# Side-chain recognition in an antibody Fv designed against HPr

The target was the phosphocarrier protein HPr from Bacillota: MHTVRLESRYGAADGLTPPIAAKIAECASKYKAHLSIVAGGRMTQIESLISVLSMDLRRGLPLTIVAEGPDAEAAAEDMRKLIEG

The starting Fv, with VH and VL each numbered sequentially, was: VH: DVQLQESGPSLVKPSQTLSLTCSVTGDSVSRGNWSWIRKFPGNRLEYMGFVTNKGNTGYNPSLKSRISITRDTSKNQYYLDLNSVTTEDTATYYCANGALVYWGQGTLVTVSA VL: DIVLTQSPATLSVTPGNSVSLSCRASQSIGFSLHWYQQKSHESPRLLIKYIKFLMSGIPSRFSGSGSGTDFTLSINSVETEDFGMYFCQQSYQLPLTFGGGTKLEIK

Backbone model:
């Protein structure tokens, strides 16, 4: 099992909006890897628009992108770019 | 493994509050995000709203001040309250998880004088 | 609200033939389009998430395609257990919305 952890910081906007949350969920759906975000000591799997909205991401918030699966590196890097804006 | 089951009255009078319970097994209500959906006669589905793992809610604007979704994590249940119902609220009501993967069996609620 | 328009409203097919069901969104929704099946007296069953990814246990005769505003669910060689209602659903913005459905029935 291949697992990648990337440190990042939310920068796509001041806060999380439904269009940005939809792009995050869409990004995760393109990969076989399972993606999660760790922020504020809480790990949230990226599985739906609502799961992303529940994370309450704000500009500057430090986070870790966790990807597990065969394409984990590509998934994590693609997600990192989206998260950072 | 995750199972959801709706319970509550099948008949409600106009102007009353429709109250339903969703009992969840195989997962913790406090860890998940949870939804209510309804299906009208004629097969139209309407997403009603959700409650998150932090207890935050989001509601369909069409239901605005009439809807409340709450939870009781000690009972592993979450709830729908729909105020001031009319016959147009007659529908089959479903509870589901936030990703809309796991659904309850549905419960028909008829609003009739 | 994002309106999803499904066509046709009813599709009559002989088992063994293939069919395609259409879903059109009132605005671009990217990949955020999902397909559900609902048989009589059952709850909706998620078949396909994000246009084309089959859920576990869904037969490979089901497939999805499309992008942006135009989406298609295809069933290759329809079987008798496939008859019922099919709904598309978007998760691009709140409120989540469903299409009006296509009834797949035996010809």
């Amino acid at each position: 099992m291949h697992t990648v952890r990337l440190e990042s910081r939310y920068g796509a906007a001041d806060g999380l909006t439904p269009p940005i949350a939809a792009k995050i969920a869409e990004c995760a759906s393109k990969y076989k890897a399972h993606l999660s975000i760790v922020a504020g000591g809480r790990m949230t799997q990226i599985e739906s628009l609502i799961s992303v909205l529940s994370m309450d991401l704000r500009r500057g918030l430090p986070l870790t992108i966790v990807a597990e699966g065969p394409d984990a590196e590509a998934a994590a890097e693609d997600m990192r770019k989206l998260i950072e804006g | 493994d995750v199972q959801l089951q709706e319970s509550g009255p099948s008949l409600v009078k106009p102007s009353q509050t429709l109250s339903l319970t969703c009992s969840v097994t195989g997962d913790s209500v406090s860890r998940g995000n949870w939804s209510w959906i309804r299906k009208f006669p004629g097969n139209r589905l309407e997403y009603m709203g959700f409650v998150t793992n932090k207890g935050n809610t989001g509601y369909n604007p069409s239901l605005k001040s009439r809807i409340s979704i709450t939870r009781d994590t000690s009972k592993n249940q979450y709830y729908l309250d729909l105020n001031s119902v009319t016959t147009e609220d007659t529908a089959t009501y479903y509870c589901a998880n936030g990703a809309l993967v796991y659904w309850g069996q549905g419960t028909l609620v008829t609003v009739s004088a | 609200d994002i309106v999803l328009t499904q066509s046709p409203a009813t599709l009559s097919v002989t088992p063994g033939n293939s069919v395609s069901l259409s879903c059109r969104a009132s605005q671009s929704i990217g990949f955020s389009l999902h397909w559900y099946q609902q048989k009589s007296h059952e709850s909706p069953r998620l078949l396909i998430k994000y246009i084309k990814f089959l859920m576990s246990g869904i037969p490979s005769r089901f497939s999805g395609s499309g992008s942006g505003t135009d989406f298609t669910l295809s069933i290759n060689s329809v079987e008798t257990e496939d008859f019922g209602m099919y709904f598309c659903q978007q998760s691009y913005q709140l409120p989540l919305t469903f299409g009006g459905g296509t009834k797949l029935e035996i010809k």

All structures and binding effects described here are computed estimates that only experiments could confirm.

1. For the VL F31K variant, predicted affinity rose relative to the starting design. F31, in CDR-L1, had rested against the target's helical residue E26, and lysine kept that contact. A positive, flexible side chain plausibly suited an acidic neighbor better than an aromatic ring did, although no salt bridge was seen. This candidate became the parent, the design on which further swaps were made.

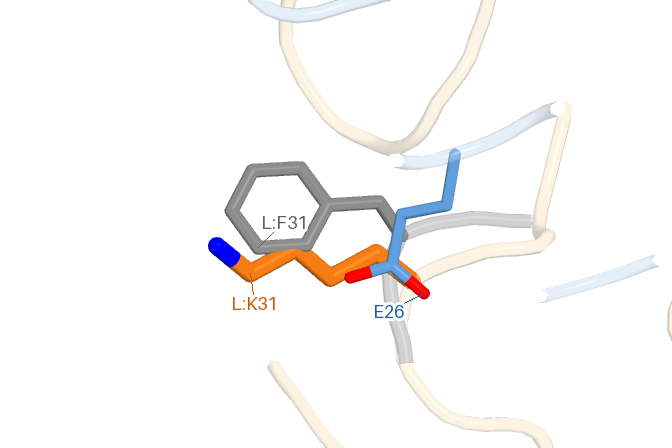
VL F31K beside target E26, with the old side chain in gray, the new one in orange and the target in blue, as in all the close-ups. The close-ups each come from a single predicted structure, whose polar contacts are dashed; a bond that most other predictions lack is treated as absent in the text.

2. VL S32E appeared to impair modelled binding severely. The serine, also in CDR-L1, had only grazed target A22, and with glutamate the complex could not be modelled reliably. The longer side chain may have lacked room, and its negative charge may have been unwelcome near target E26. The parent was kept.

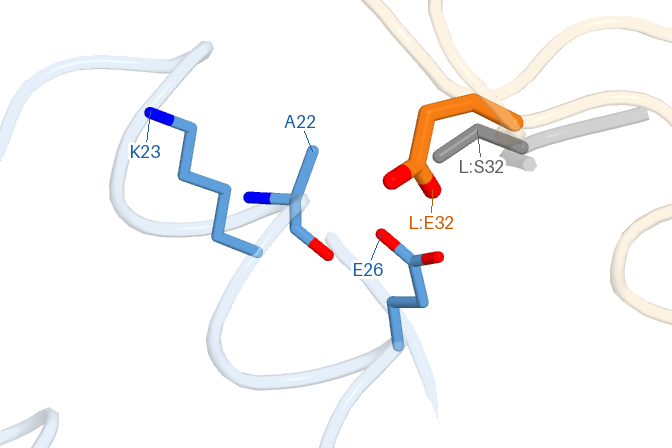
VL S32E with target A22, K23 and E26.

3. The VL L96R variant's predicted grip on the target was far looser than before. L96, in CDR-L3, had made light contact with target L49 and I50, whereas the arginine candidate had no dependable binding geometry. Burying a charge against these hydrophobic residues would be costly, which probably contributed to the loss. Leucine stayed.

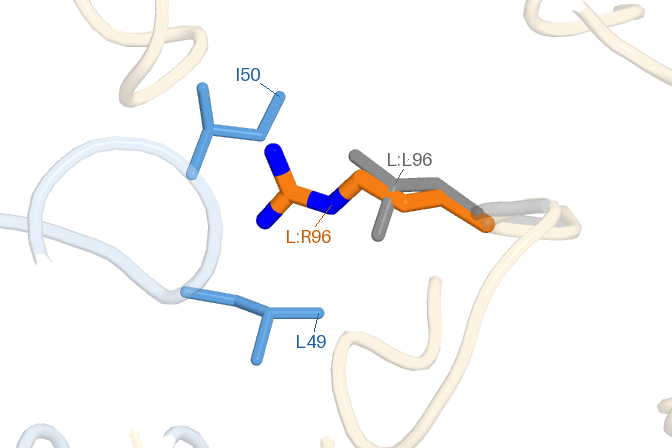
VL L96R, laid onto the parent's pose, with target L49 and I50.

4. With VL S91Y, computed affinity fell far below the parent's. This CDR-L3 serine had brushed target A22 and L49, and its replacement left the placement of the Fv uncertain. Sparse contact evidently did not guarantee spare room, and the space between the two target helices may have been too narrow for a ring. The swap was dropped.

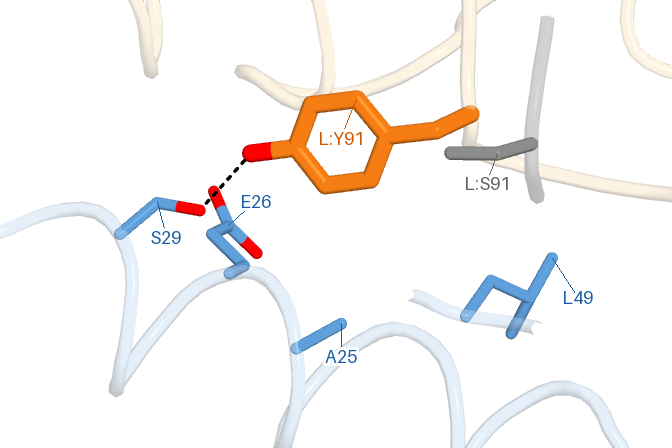
VL S91Y with target A25, E26, S29 and L49.

5. VH G98R appeared to weaken predicted binding greatly. The glycine, in CDR-H3, had lain just within reach of target S48 and I50, and no trustworthy complex emerged with arginine. Having no side chain, glycine permits both close approach and unusual backbone angles, and either advantage could have been lost. The parent was unchanged.

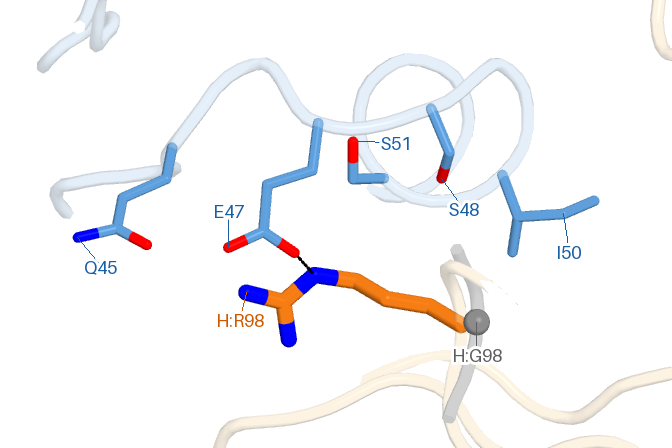
VH G98R with target Q45, E47, S48, I50 and S51.

6. The VL L94W variant was predicted to hold the target much more loosely. L94, in CDR-L3, had nestled against target L49 and L53, while tryptophan gave no well-defined arrangement of the partners. Both side chains are hydrophobic, so shape was the likelier problem: a broad, rigid indole may not have fitted where leucine did. L94 was retained.

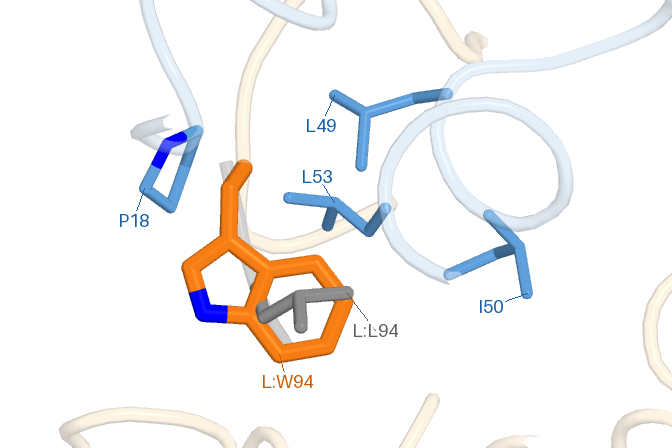
VL L94W with target P18, L49, I50 and L53.

7. For VH A99T, predicted affinity fell. Threonine, like alanine, made only marginal contact from CDR-H3 to the target's loop residues E47 and S48. Elsewhere, VL K31 gained a backbone hydrogen bond to target E26, but VH K54 lost its packing against target R42, and VL Y50 lost its contact with target A25 and E26. The added bulk seemed to have shifted the Fv at a net cost, and the candidate was set aside.

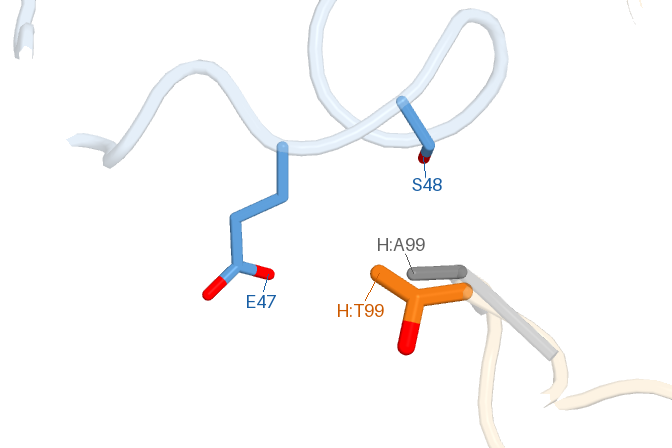
VH A99T with target E47 and S48.

8. VL G30S appeared to improve modelled binding. The glycine had made no lasting contact, whereas serine formed hydrogen bonds with target K23 and E26. A hydroxyl can both donate and accept hydrogen bonds, which probably suited this pair of oppositely charged residues while adding little volume to CDR-L1. The candidate, carrying VL F31K and G30S, became the parent.

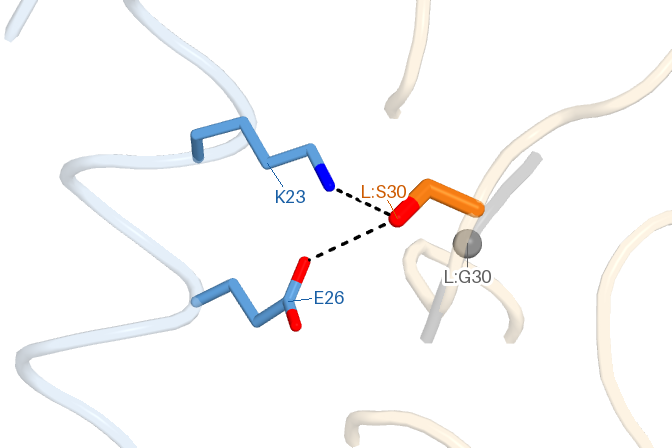
VL G30S with target K23 and E26.

9. The VL S32Y variant's computed hold on the target was far weaker than the new parent's. Serine's faint contact with target A22 gave way to a complex that could not be placed with confidence. Because neutral tyrosine and charged glutamate had both fared so poorly here, limited space was a better common explanation than charge. Serine remained.

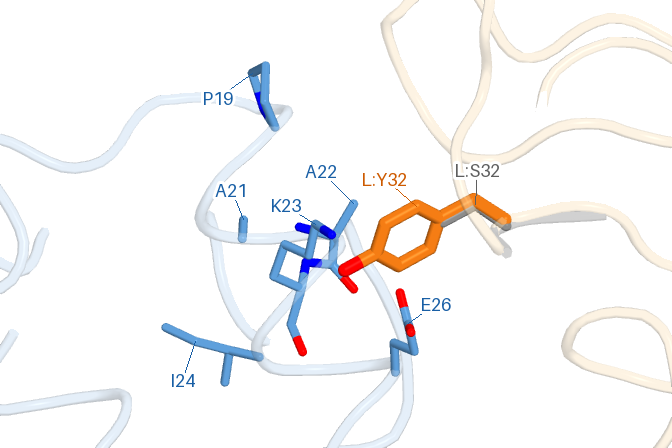
VL S32Y, laid onto the parent's pose, with target P19, A21, A22, K23, I24 and E26.

10. For the VH S35K variant, predicted affinity dropped steeply. S35, in CDR-H1, had sat at the edge of contact with target I50, which was held by VH N33 and F50. The lysine candidate yielded no reliable pose. A long, charged side chain probably crowded this pocket or disturbed the Fv's own packing, and the swap was not kept.

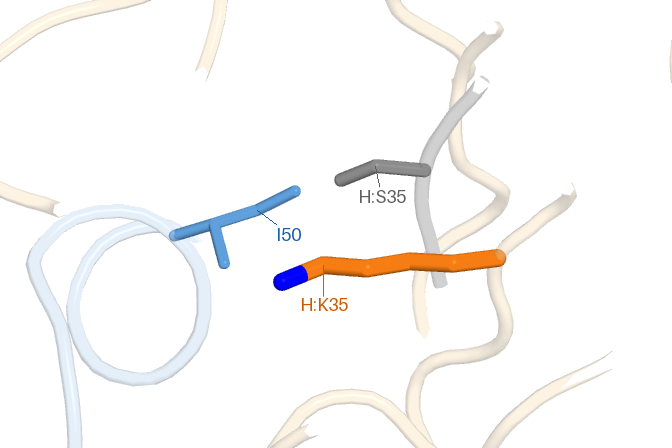
VH S35K with target I50.

11. VH K54R appeared to have little effect on predicted binding. In the parent, this CDR-H2 lysine lay against target R42, hydrogen-bonded to the backbone of target S54 and formed a salt bridge with target D56. Arginine kept the packing, lost those polar links and brought its positive charge close to that of R42. The contacts did not explain why this cost so little, though they suggested that the polar links were dispensable. The parent kept its lysine.

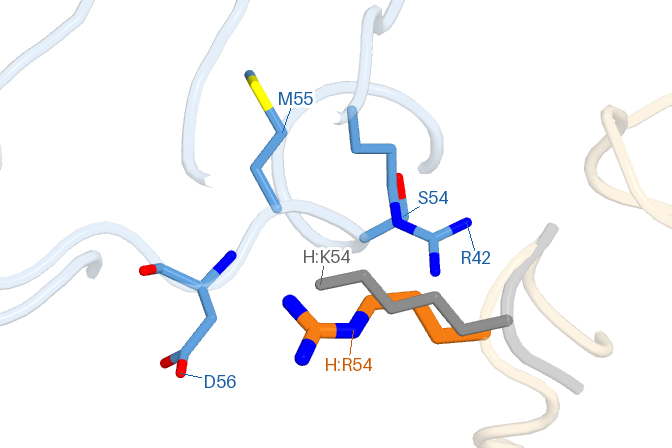
VH K54R with target R42, S54, M55 and D56.

12. The VH N53L variant's modelled grip was neither appreciably tighter nor looser than before. The CDR-H2 asparagine had skimmed target R42, T44 and S54, while leucine settled more fully against R42 alone. At the same time, the like charges of VH K54 and target R42 came close together. Any packing benefit may have been offset by repulsion, and the swap was not carried forward.

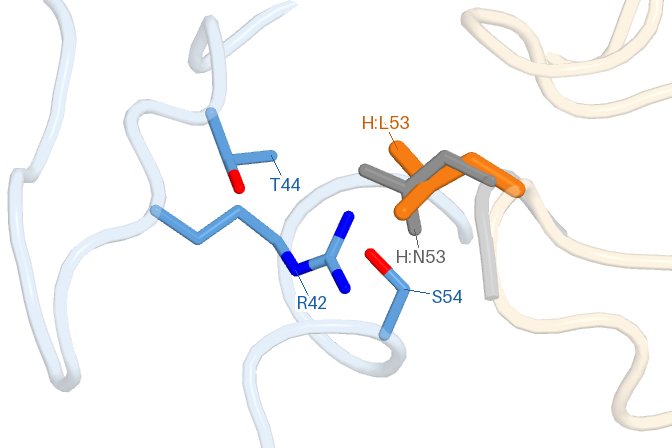
VH N53L with target R42, T44 and S54.

13. With VH A99V, computed affinity fell sharply. Valine pressed against target E47 and S48, which alanine had scarcely reached, and VH K54 lost its hydrogen bond to the backbone of target S54. Valine is close to threonine in size but lacks its hydroxyl, so the larger loss suggested that wholly nonpolar bulk was especially ill suited to this polar loop. Alanine was retained.

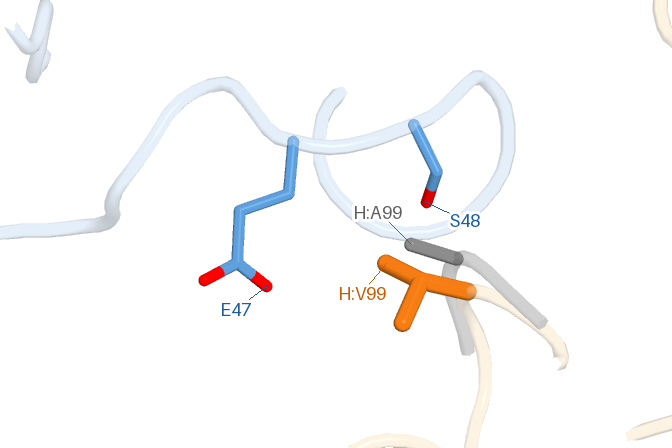
VH A99V with target E47 and S48.

14. VL I29V appeared to strengthen predicted binding. Isoleucine had made no persistent contact, and valine only just reached target E26. The main changes were in neighboring residues: VL K31 and S32 gained backbone hydrogen bonds to E26, and the S32 side chain bonded to it as well. Shortening residue 29 probably let CDR-L1 settle more closely around the glutamate. This candidate became the parent.

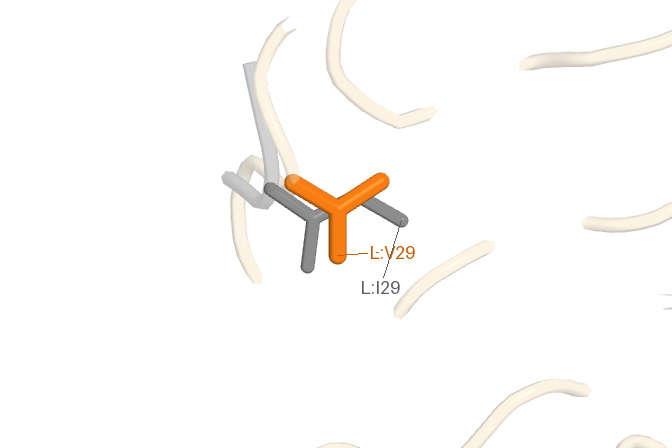
VL I29V, with no target residue near enough to be drawn.

15. The VH A99L variant's predicted grip was much looser than the parent's. Like valine, leucine made fuller contact with target E47 and S48 than alanine had. Every enlargement tried here had therefore lowered predicted affinity, consistent with a tight, polar site where extra hydrophobic contact did not pay. The parent stood.

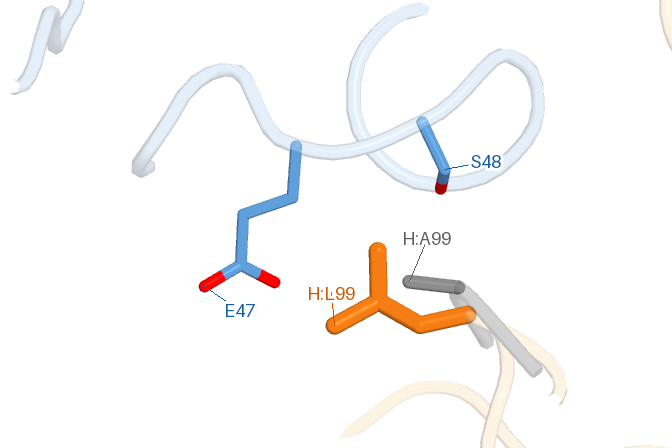
VH A99L with target E47 and S48.

The best design was candidate 14, which combined VL I29V, G30S and F31K and was predicted to bind far better than the starting Fv, with a confidently modelled interface.

Its sequence was: VH: DVQLQESGPSLVKPSQTLSLTCSVTGDSVSRGNWSWIRKFPGNRLEYMGFVTNKGNTGYNPSLKSRISITRDTSKNQYYLDLNSVTTEDTATYYCANGALVYWGQGTLVTVSA VL: DIVLTQSPATLSVTPGNSVSLSCRASQSVSKSLHWYQQKSHESPRLLIKYIKFLMSGIPSRFSGSGSGTDFTLSINSVETEDFGMYFCQQSYQLPLTFGGGTKLEIK

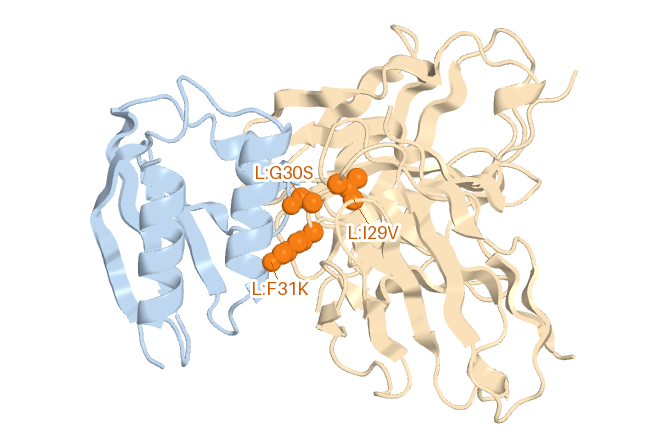
The final complex, with the target in pale blue, the Fv in pale orange and the side chains that differ from the start as orange spheres.

Overall, the predictions favored a polar CDR-L1 fitted around target E26, with serine at VL 30 and 32 for hydrogen bonding, lysine at VL 31 and a compact valine at VL 29. Every gain arose in this loop. Nearby, VL Y50 lay against target A25, E26 and S29, while VL Y92 covered target P19 and A22, and VL Q93 met target P18.

The target's hydrophobic patch was served by the side chains already present: VH N33 and F50 against I50, and leucine at VL 94 against P18, L49 and L53, with VL L96 best left uncharged. In CDR-H2, VH T52 and K54 contacted target S54, and the swaps tried at VH 53 and 54, beside target R42, were tolerated without benefit.

The predictions favored keeping VL S32 and S91 and VH S35, G98 and A99 small. They disfavored bulky rings at VL 32, 91 and 94, positive charge beside target L49 and I50, and added bulk against target E47 and S48.